The binder covers a largely basic surface of small ribosomal subunit protein bS16 from Lactobacillaceae. Strands there expose leucine and tyrosine side chains, flanked by loops rich in lysine and arginine and by one end of a helix. The 88-residue minibinder meets this surface with its first helix and three strands.

Target sequence: MAVKIRLKRMGAKKRPFYRVVIADSRSPRDGRFIETVGTYNPISQPAEIKLDEEKILSWLGNGAQPSDTVRNLLSNAGILAKYNESKSGKKPAKKATTKEASAKKPTDKNTVAEIKAYLDAQGTAYTSSAKKADLLALV

Starting binder: SYFEELIEKVEDYVEEYVKKVAKEYNIKIEPEVPMGPTFLEVDVWIGKENEYLKPKLYKIFYKMLREVKEKFGLAEDVKLKVEIYIED

Modelled complex:
């Protein structure tokens, strides 16, 4: 089952308001969505975006595919940079406009906490008492 | 506000355009038109039996969005996007 992260129109006809929702890619437009992970108010000044980063990162890790518009919103919020660093691990890091230490491949100059956050994002198991050198070997 | 009214007018125009395309091809197309200050998107749902029309519909709807951008005087940096969903 493929899932999408997309904008869903809410609110009255003259009052545009959107939810950022998780939905099955094959569901009808008005079909049931799985959950709401944010809101977007295009008419506030400035336009207001609220994103549940934790839920979104979890869904991205489960293979959810954002629409191009949602992808841009997540990129502007720094969520895509954080996700890409945690998943790719092997790619040369790009200098994103938003820097996330946990999104970079850790070195011996990172703290143990930063290295553990990286390993958690990668899904790599380690013991809680592991030393820094042991954690870096798993990177 | 002016932007609220603009969104409504664009939504109405795009929805009517999609109805005409659906009638022309004798298929069901359901639209949604997300819009903000920096983007205009049309999302359409078509049945799986009509998936073969996807490339043609992309061309049609991108052309429509470019015409809308000009017709309604949208800013040059507004990003246009078509999303076509196949419902099962």
């Amino acid at each position: 089952m493929a899932v999408k992260i997309r904008l869903k129109r809410m609110g009255a006809k003259k009052r545009p308001f959107y939810r950022v929702v998780i939905a099955d890619s094959r569901s009808p437009r008005d079909g049931r969505f799985i959950e709401t992970v944010g809101t977007y108010n295009p008419i506030s000044q400035p336009a207001e975006i609220k994103l549940d980063e934790e839920k979104i990162l979890s869904w991205l890790g489960n293979g959810a595919q954002p629409s191009d518009t949602v992808r841009n919103l997540l990129s502007n919020a720094g969520i895509l940079a954080k996700y890409n660093e945690s998943k790719s691990g092997k790619k040369p890091a790009k200098k994103a406009t938003t820097k996330e230490a946990s999104a970079k491949k850790p070195t011996d100059k990172n703290t143990v906490a930063e290295i553990k956050a990286y390993l958690d994002a990668q899904g790599t198991a380690y013991t809680s008492s592991a030393k820094k050198a042991d954690l870096l070997a798993l990177v | 506000s002016y932007f609220e009214e603009l969104i409504e007018k664009v939504e109405d125009y795009v929805e009517e355009y999609v109805k005409k395309v659906a009638k022309e091809y004798n298929i069901k197309i359901e639209p949604e038109v997300p819009m903000g200050p920096t983007f205009l998107e049309v999302d359409v749902w078509i049945g799986k039996e009509n998936e073969y029309l996807k490339p043609k519909l992309y061309k049609i709807f991108y052309k429509m969005l470019r015409e809308v951008k000009e017709k309604f005087g949208l800013a040059e940096d507004v990003k246009l996007k078509v999303e076509i969903y196949i419902e099962d």

All structures and effects on binding here are computed, not measured. Each mutant is made from the running best, initially the starting binder, and compared with it.

## Mutant 1: F39→A, D43→R

This pair is predicted to bind far more loosely than the running best. On binder strand 2, F39 rests against target L7, Y40 and T69, while D43 only grazes target L7. The mutant cannot be placed reliably, so its contacts are unknown. Losing the ring plausibly leaves a hydrophobic gap, but an arginine facing a basic surface could also hurt.

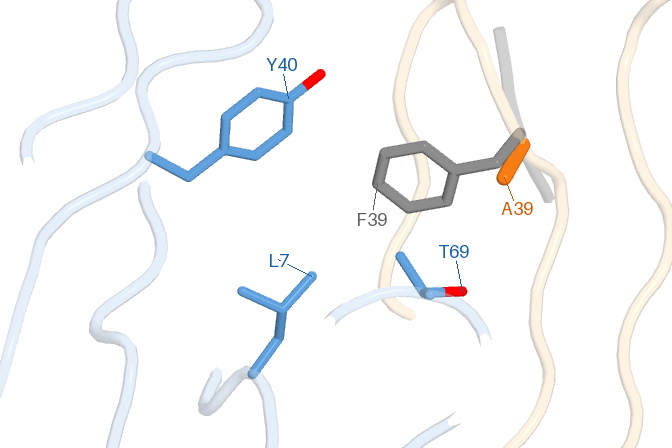
F39→A overlaid on the earlier pose, with the old side chain gray, the new one orange, and target L7, Y40 and T69 blue. The close-ups each come from a single predicted structure, whose polar contacts are dashed; the discussion ignores those that don't recur across predictions.

## Mutant 2: M35→L, K48→E, K54→E

Against the target, this mutant is predicted to perform far worse than the running best. Binder M35 hydrogen-bonds to target Y18 through its backbone, and neither lysine has a consistent target contact. No trustworthy pose emerges for the mutant, and the old contacts do not explain the loss.

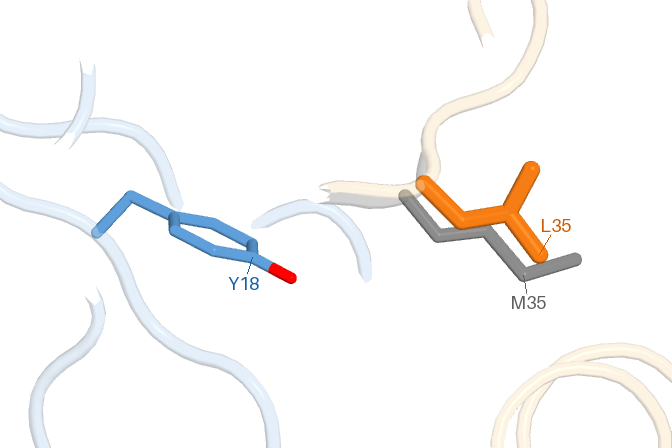
M35→L beside target Y18.

## Mutant 3: E87→A

The prediction for E87→A suggests essentially unchanged binding, and the replacement is not kept. On strand 3, the glutamate lies against target P28, whereas alanine just brushes target R26, S27 and P28. The acid apparently contributes little.

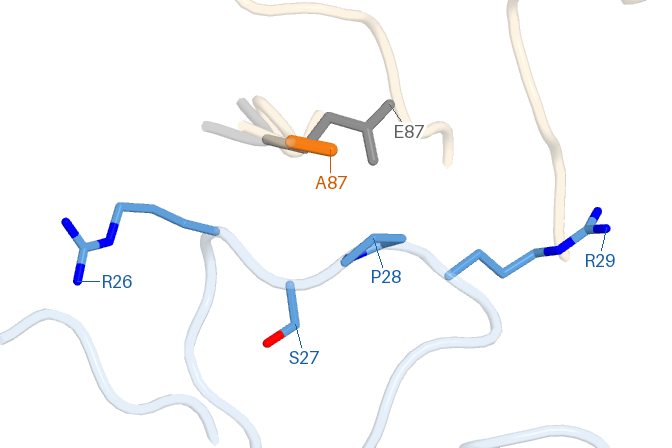
E87→A with target R26, S27, P28 and R29.

## Mutant 4: E11→W, M35→Y

Placed in the running best, these replacements shift predicted binding very unfavorably. E11 on binder helix 1 forms a salt bridge with target R9, which tryptophan cannot do, and tyrosine adds bulk where binder strand 1 bonds to target Y18. Either could be responsible, and there is no dependable pose to inspect.

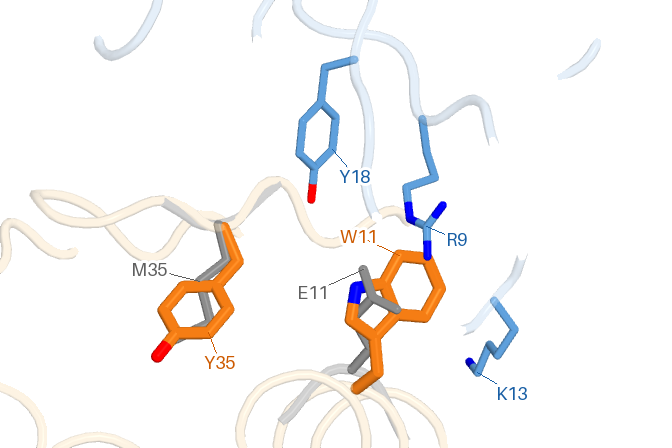
E11→W and M35→Y overlaid on the earlier pose, with target R9, K13 and Y18.

## Mutant 5: E32→D, K79→H, Y85→F

In this mutant, the binder's predicted hold on the target is weaker. Binder E32 makes a salt bridge with target R6, touches K8 and R9, and bonds to the R9 backbone. On binder strand 3, Y85 leans on target K4 and R6, and K79 hardly reaches target N72. A shorter acid or a missing hydroxyl might matter, but the new pose is uncertain.

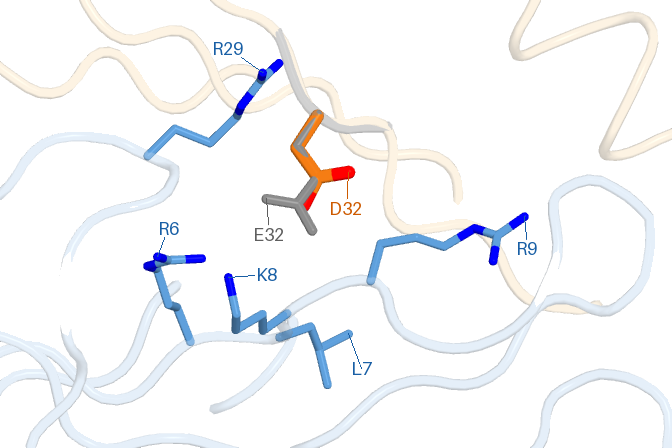
E32→D overlaid on the earlier pose, with target R6, K8, R9 and R29.

## Mutant 6: E4→D, F39→N, E41→R

This trio is expected to bind far more loosely than the running best. Beforehand, binder E4 touches target I43, binder E41 hydrogen-bonds to target T69, and binder F39 covers target L7 and Y40. The mutant has no reliable placement. Removal of the F39 ring is again a suspect, though again it is not isolated.

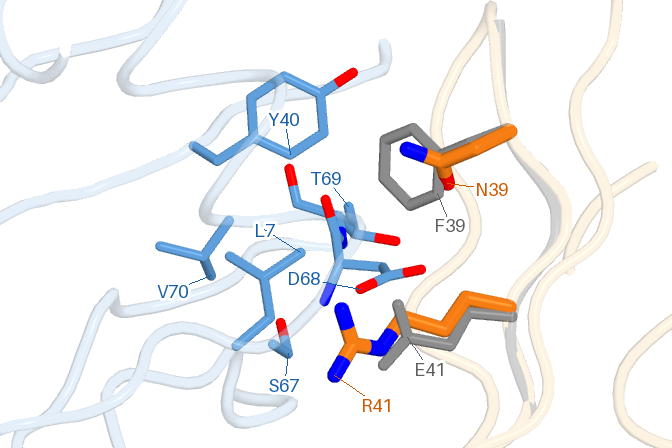
F39→N and E41→R overlaid on the earlier pose, with target L7, Y40, D68 and T69.

## Mutant 7: E4→Q, E83→Y

The modelled mutant performs worse against the target than the running best. Binder Q4 keeps the contact with target I43 and adds a hydrogen bond to the target K14 backbone. Binder Y83 retains the glutamate's bond to the target D68 backbone, touches target S67 and removes a close pairing of like charges.

Those changes look helpful, but binder E32 loses its contact with target K8 and its bond to the R9 backbone, and now lies near the target's acidic D30. That may outweigh the local gains.

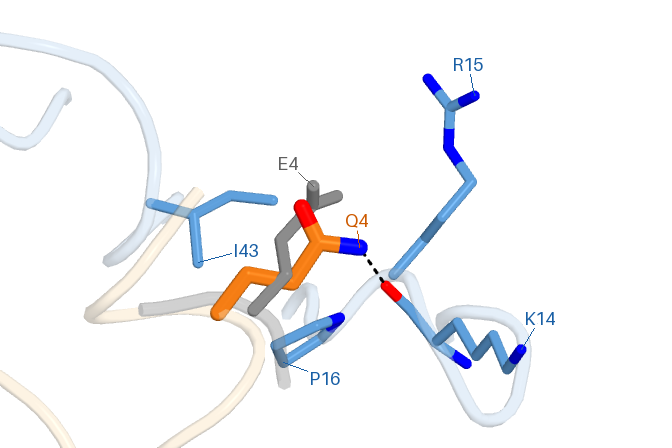
E4→Q with target K14, R15, P16 and I43.

## Mutant 8: P34→F

Introducing P34→F shifts predicted binding very favorably, and this becomes the running best. The proline on strand 1 touches target L7 and Y18. Phenylalanine keeps both and also reaches target K8 and R9.

The ring probably buries more nonpolar surface, and replacing proline restores a backbone NH, which generally suits a strand. The gain comes even though binder E32 loses its salt bridge to target R6 and binder V33 its backbone bond to target Y18.

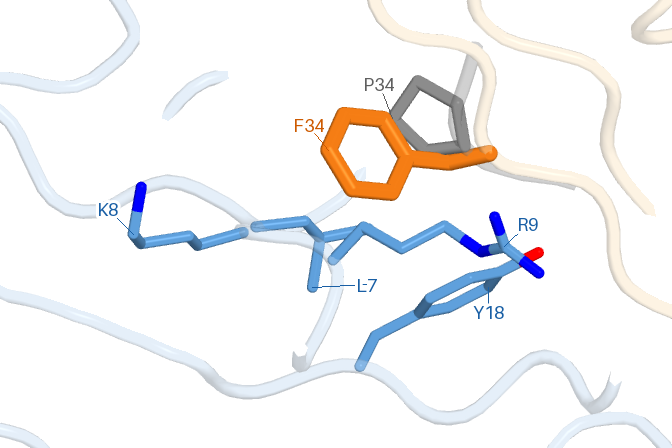
P34→F with target L7, K8, R9 and Y18.

## Mutant 9: E87→A

With E87→A, now alongside binder F34, the computed hold on the target is about the same, so the glutamate stays. Both side chains rest against target P28, suggesting that this contact needs neither length nor charge.

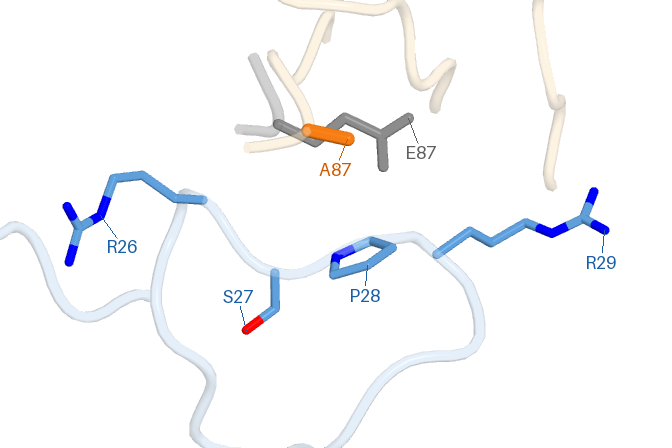
E87→A beside target R26, S27, P28 and R29.

## Mutant 10: E30→D, W45→D, E87→V

The prediction flags this set as far looser than the running best. W45 on binder strand 2 spreads across target R6, P28 and R29 and bonds to the S27 backbone. Aspartate engages only R29, including through a salt bridge. Binder position 30 stays near target R29 and D30, and binder V87 still meets target P28.

Two more salt bridges appear elsewhere, while binder D88 loses its backbone bond to target R26. The likeliest reading is that extra charge pairs cannot replace the broad face of the indole.

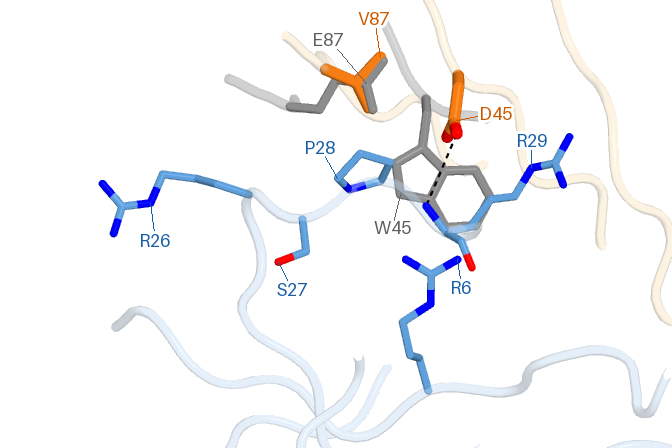
W45→D and E87→V with target R6, R26, S27, P28 and R29.

## Mutant 11: V33→T, K81→N

Against the target, this pair is predicted to outperform the running best, and both replacements are carried forward. On strand 3, position 81 trades a salt bridge with target D68 for a hydrogen bond to target T69. Binder position 33 only skims target Y18, before and after. A short amide may suit the target helix, though the threonine could share the credit.

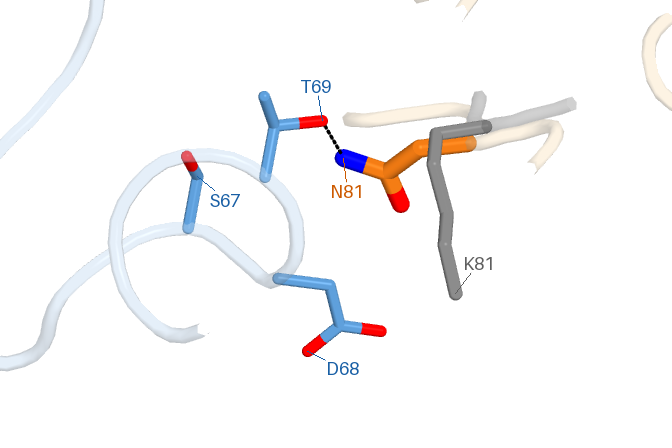
K81→N with target S67, D68 and T69.

## Mutant 12: G36→D, E41→N

Modelling these replacements suggests much poorer binding. Binder G36 scarcely meets target Y40 and P42, whereas aspartate presses against both and hydrogen-bonds to Y40. Binder N41 preserves the bond to target T69. However, binder E4, I7 and P37 lose contacts with target P16, P42 and A47, respectively, so a side chain at 36 may wedge this region apart.

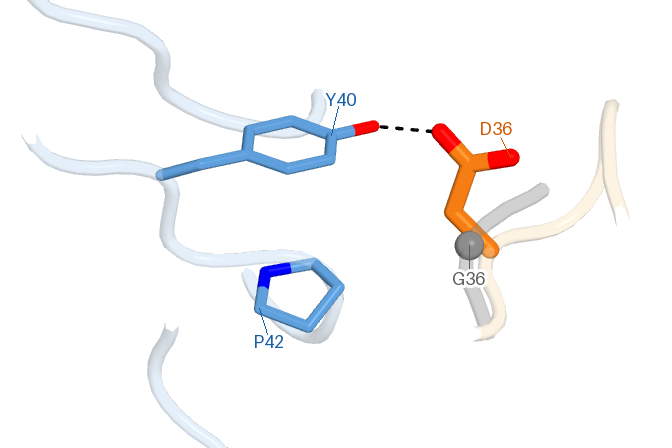
G36→D with target Y40 and P42.

## Mutant 13: E83→Y

On its own in the running best, E83→Y moves predicted binding sharply in the wrong direction. Like the glutamate, tyrosine touches target S67 and bonds to the D68 backbone, and it also lies against D68. Elsewhere, binder Y85 loses target K4 and binder E32 loses target R29, while other contacts form. The ring may be too bulky, but the contacts do not clearly explain so large a drop.

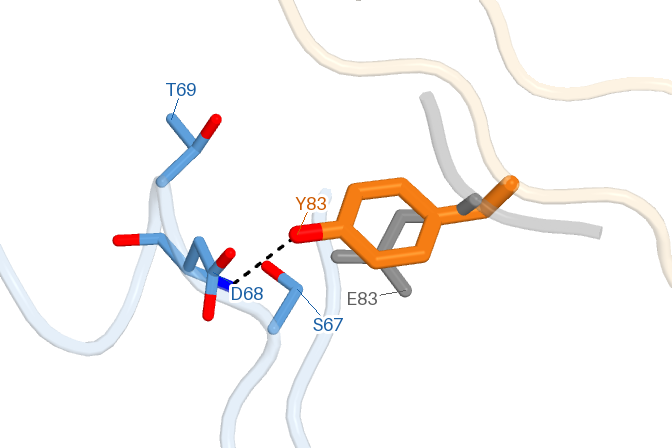
E83→Y with target S67, D68 and T69.

## Mutant 14: E32→Q, F39→L

Here the binder's predicted hold is far weaker. Binder Q32 keeps the contacts with target R9 and R29 and adds a bond to the R9 backbone. Binder L39 reaches only target T69, giving up L7 and Y40. This points to position 39, where being hydrophobic seems insufficient without the ring's reach.

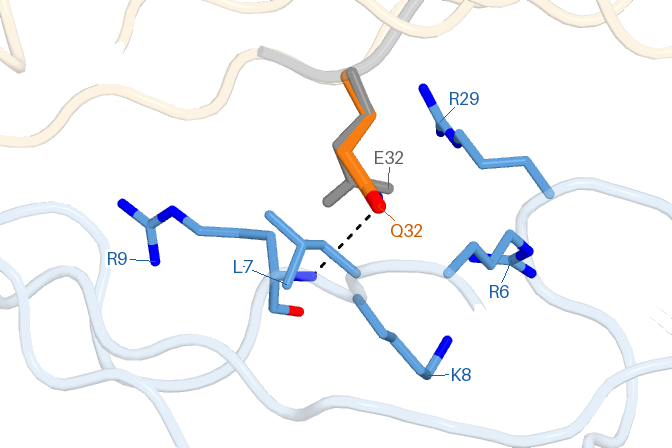
E32→Q with target R6, K8, R9 and R29.

## Mutant 15: E87→F, D88→E

In predicted binding, this pair is probably indistinguishable from the running best, and it is not kept. Binder position 87 still touches target P28, and position 88 still bonds backbone to backbone with target R26, an interaction that should depend little on side-chain length.

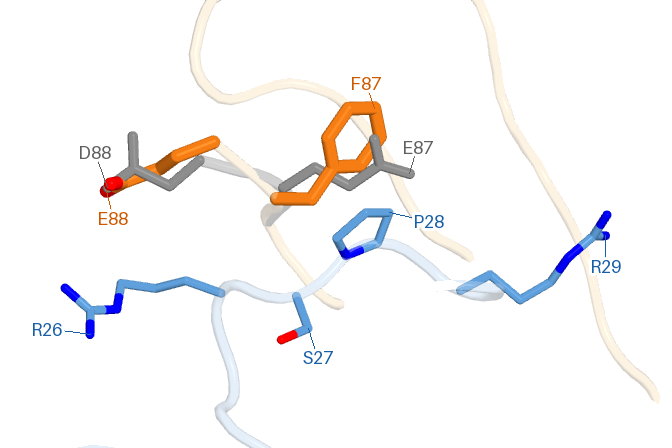
E87→F and D88→E with target R26, S27, P28 and R29.

## Mutant 16: F3→M, E30→Q, M35→L

This mutant is expected to perform better against the target than the running best, and all three replacements are kept. On helix 1, M3 meets target I43, where phenylalanine met target P42. Binder Q30 stays against target R29, and L35 preserves the backbone bond to target Y18. Binder E8 gains contacts with target K13 and K14, and binder E32 regains its bond to the target R9 backbone.

Neutralizing an acid near target D30 might help, but no replacement is isolated. Leucine is evidently tolerated at 35 here, so mutant 2's loss may reflect its charge reversals or its different background.

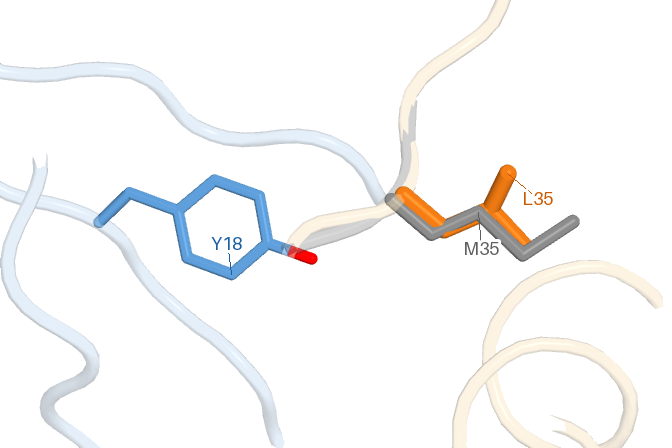
M35→L with target Y18.

## What the target wants from a binder

The best design overall is mutant 16, which carries F3→M, E30→Q, V33→T, P34→F, M35→L and K81→N. It is predicted to bind far better than the start, with a confidently modelled interface.

Final binder: SYMEELIEKVEDYVEEYVKKVAKEYNIKIQPETFLGPTFLEVDVWIGKENEYLKPKLYKIFYKMLREVKEKFGLAEDVKLNVEIYIED

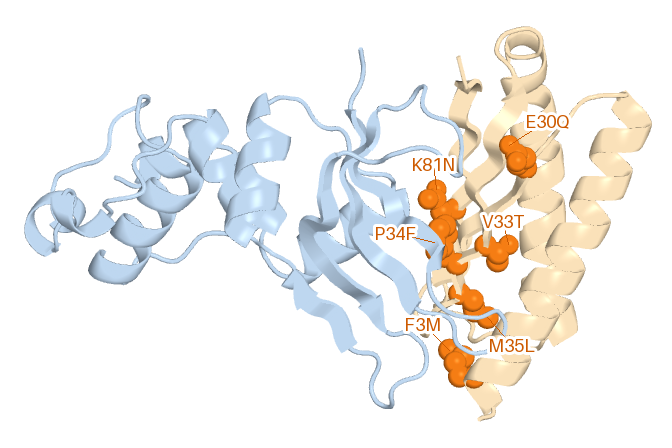
The final complex, with the target pale blue, the binder pale orange, and side chains that differ from the start as orange spheres.

The predictions favor aromatic side chains at the center of the binder's interface: F34 and F39 over the target patch formed by L7, Y18 and Y40, and W45 across target R6, P28 and R29. The evidence is cleanest for F34, since the other two change only in combinations.

Around them, the favored design keeps binder E11 and D12 paired with target R9 and K13, and polar binder residues at 41 and 81 bonded to target T69. Backbone hydrogen bonds run from binder positions 31, 35 and 88 to target R29, Y18 and R26. Binder position 87 accepts small or large side chains.

The predictions argue against tyrosine at binder position 83 and, less directly, against shrinking 39 or 45 or putting aspartate in place of G36. Basic as this target is, they favor covering its nonpolar patches over adding salt bridges at the expense of that coverage.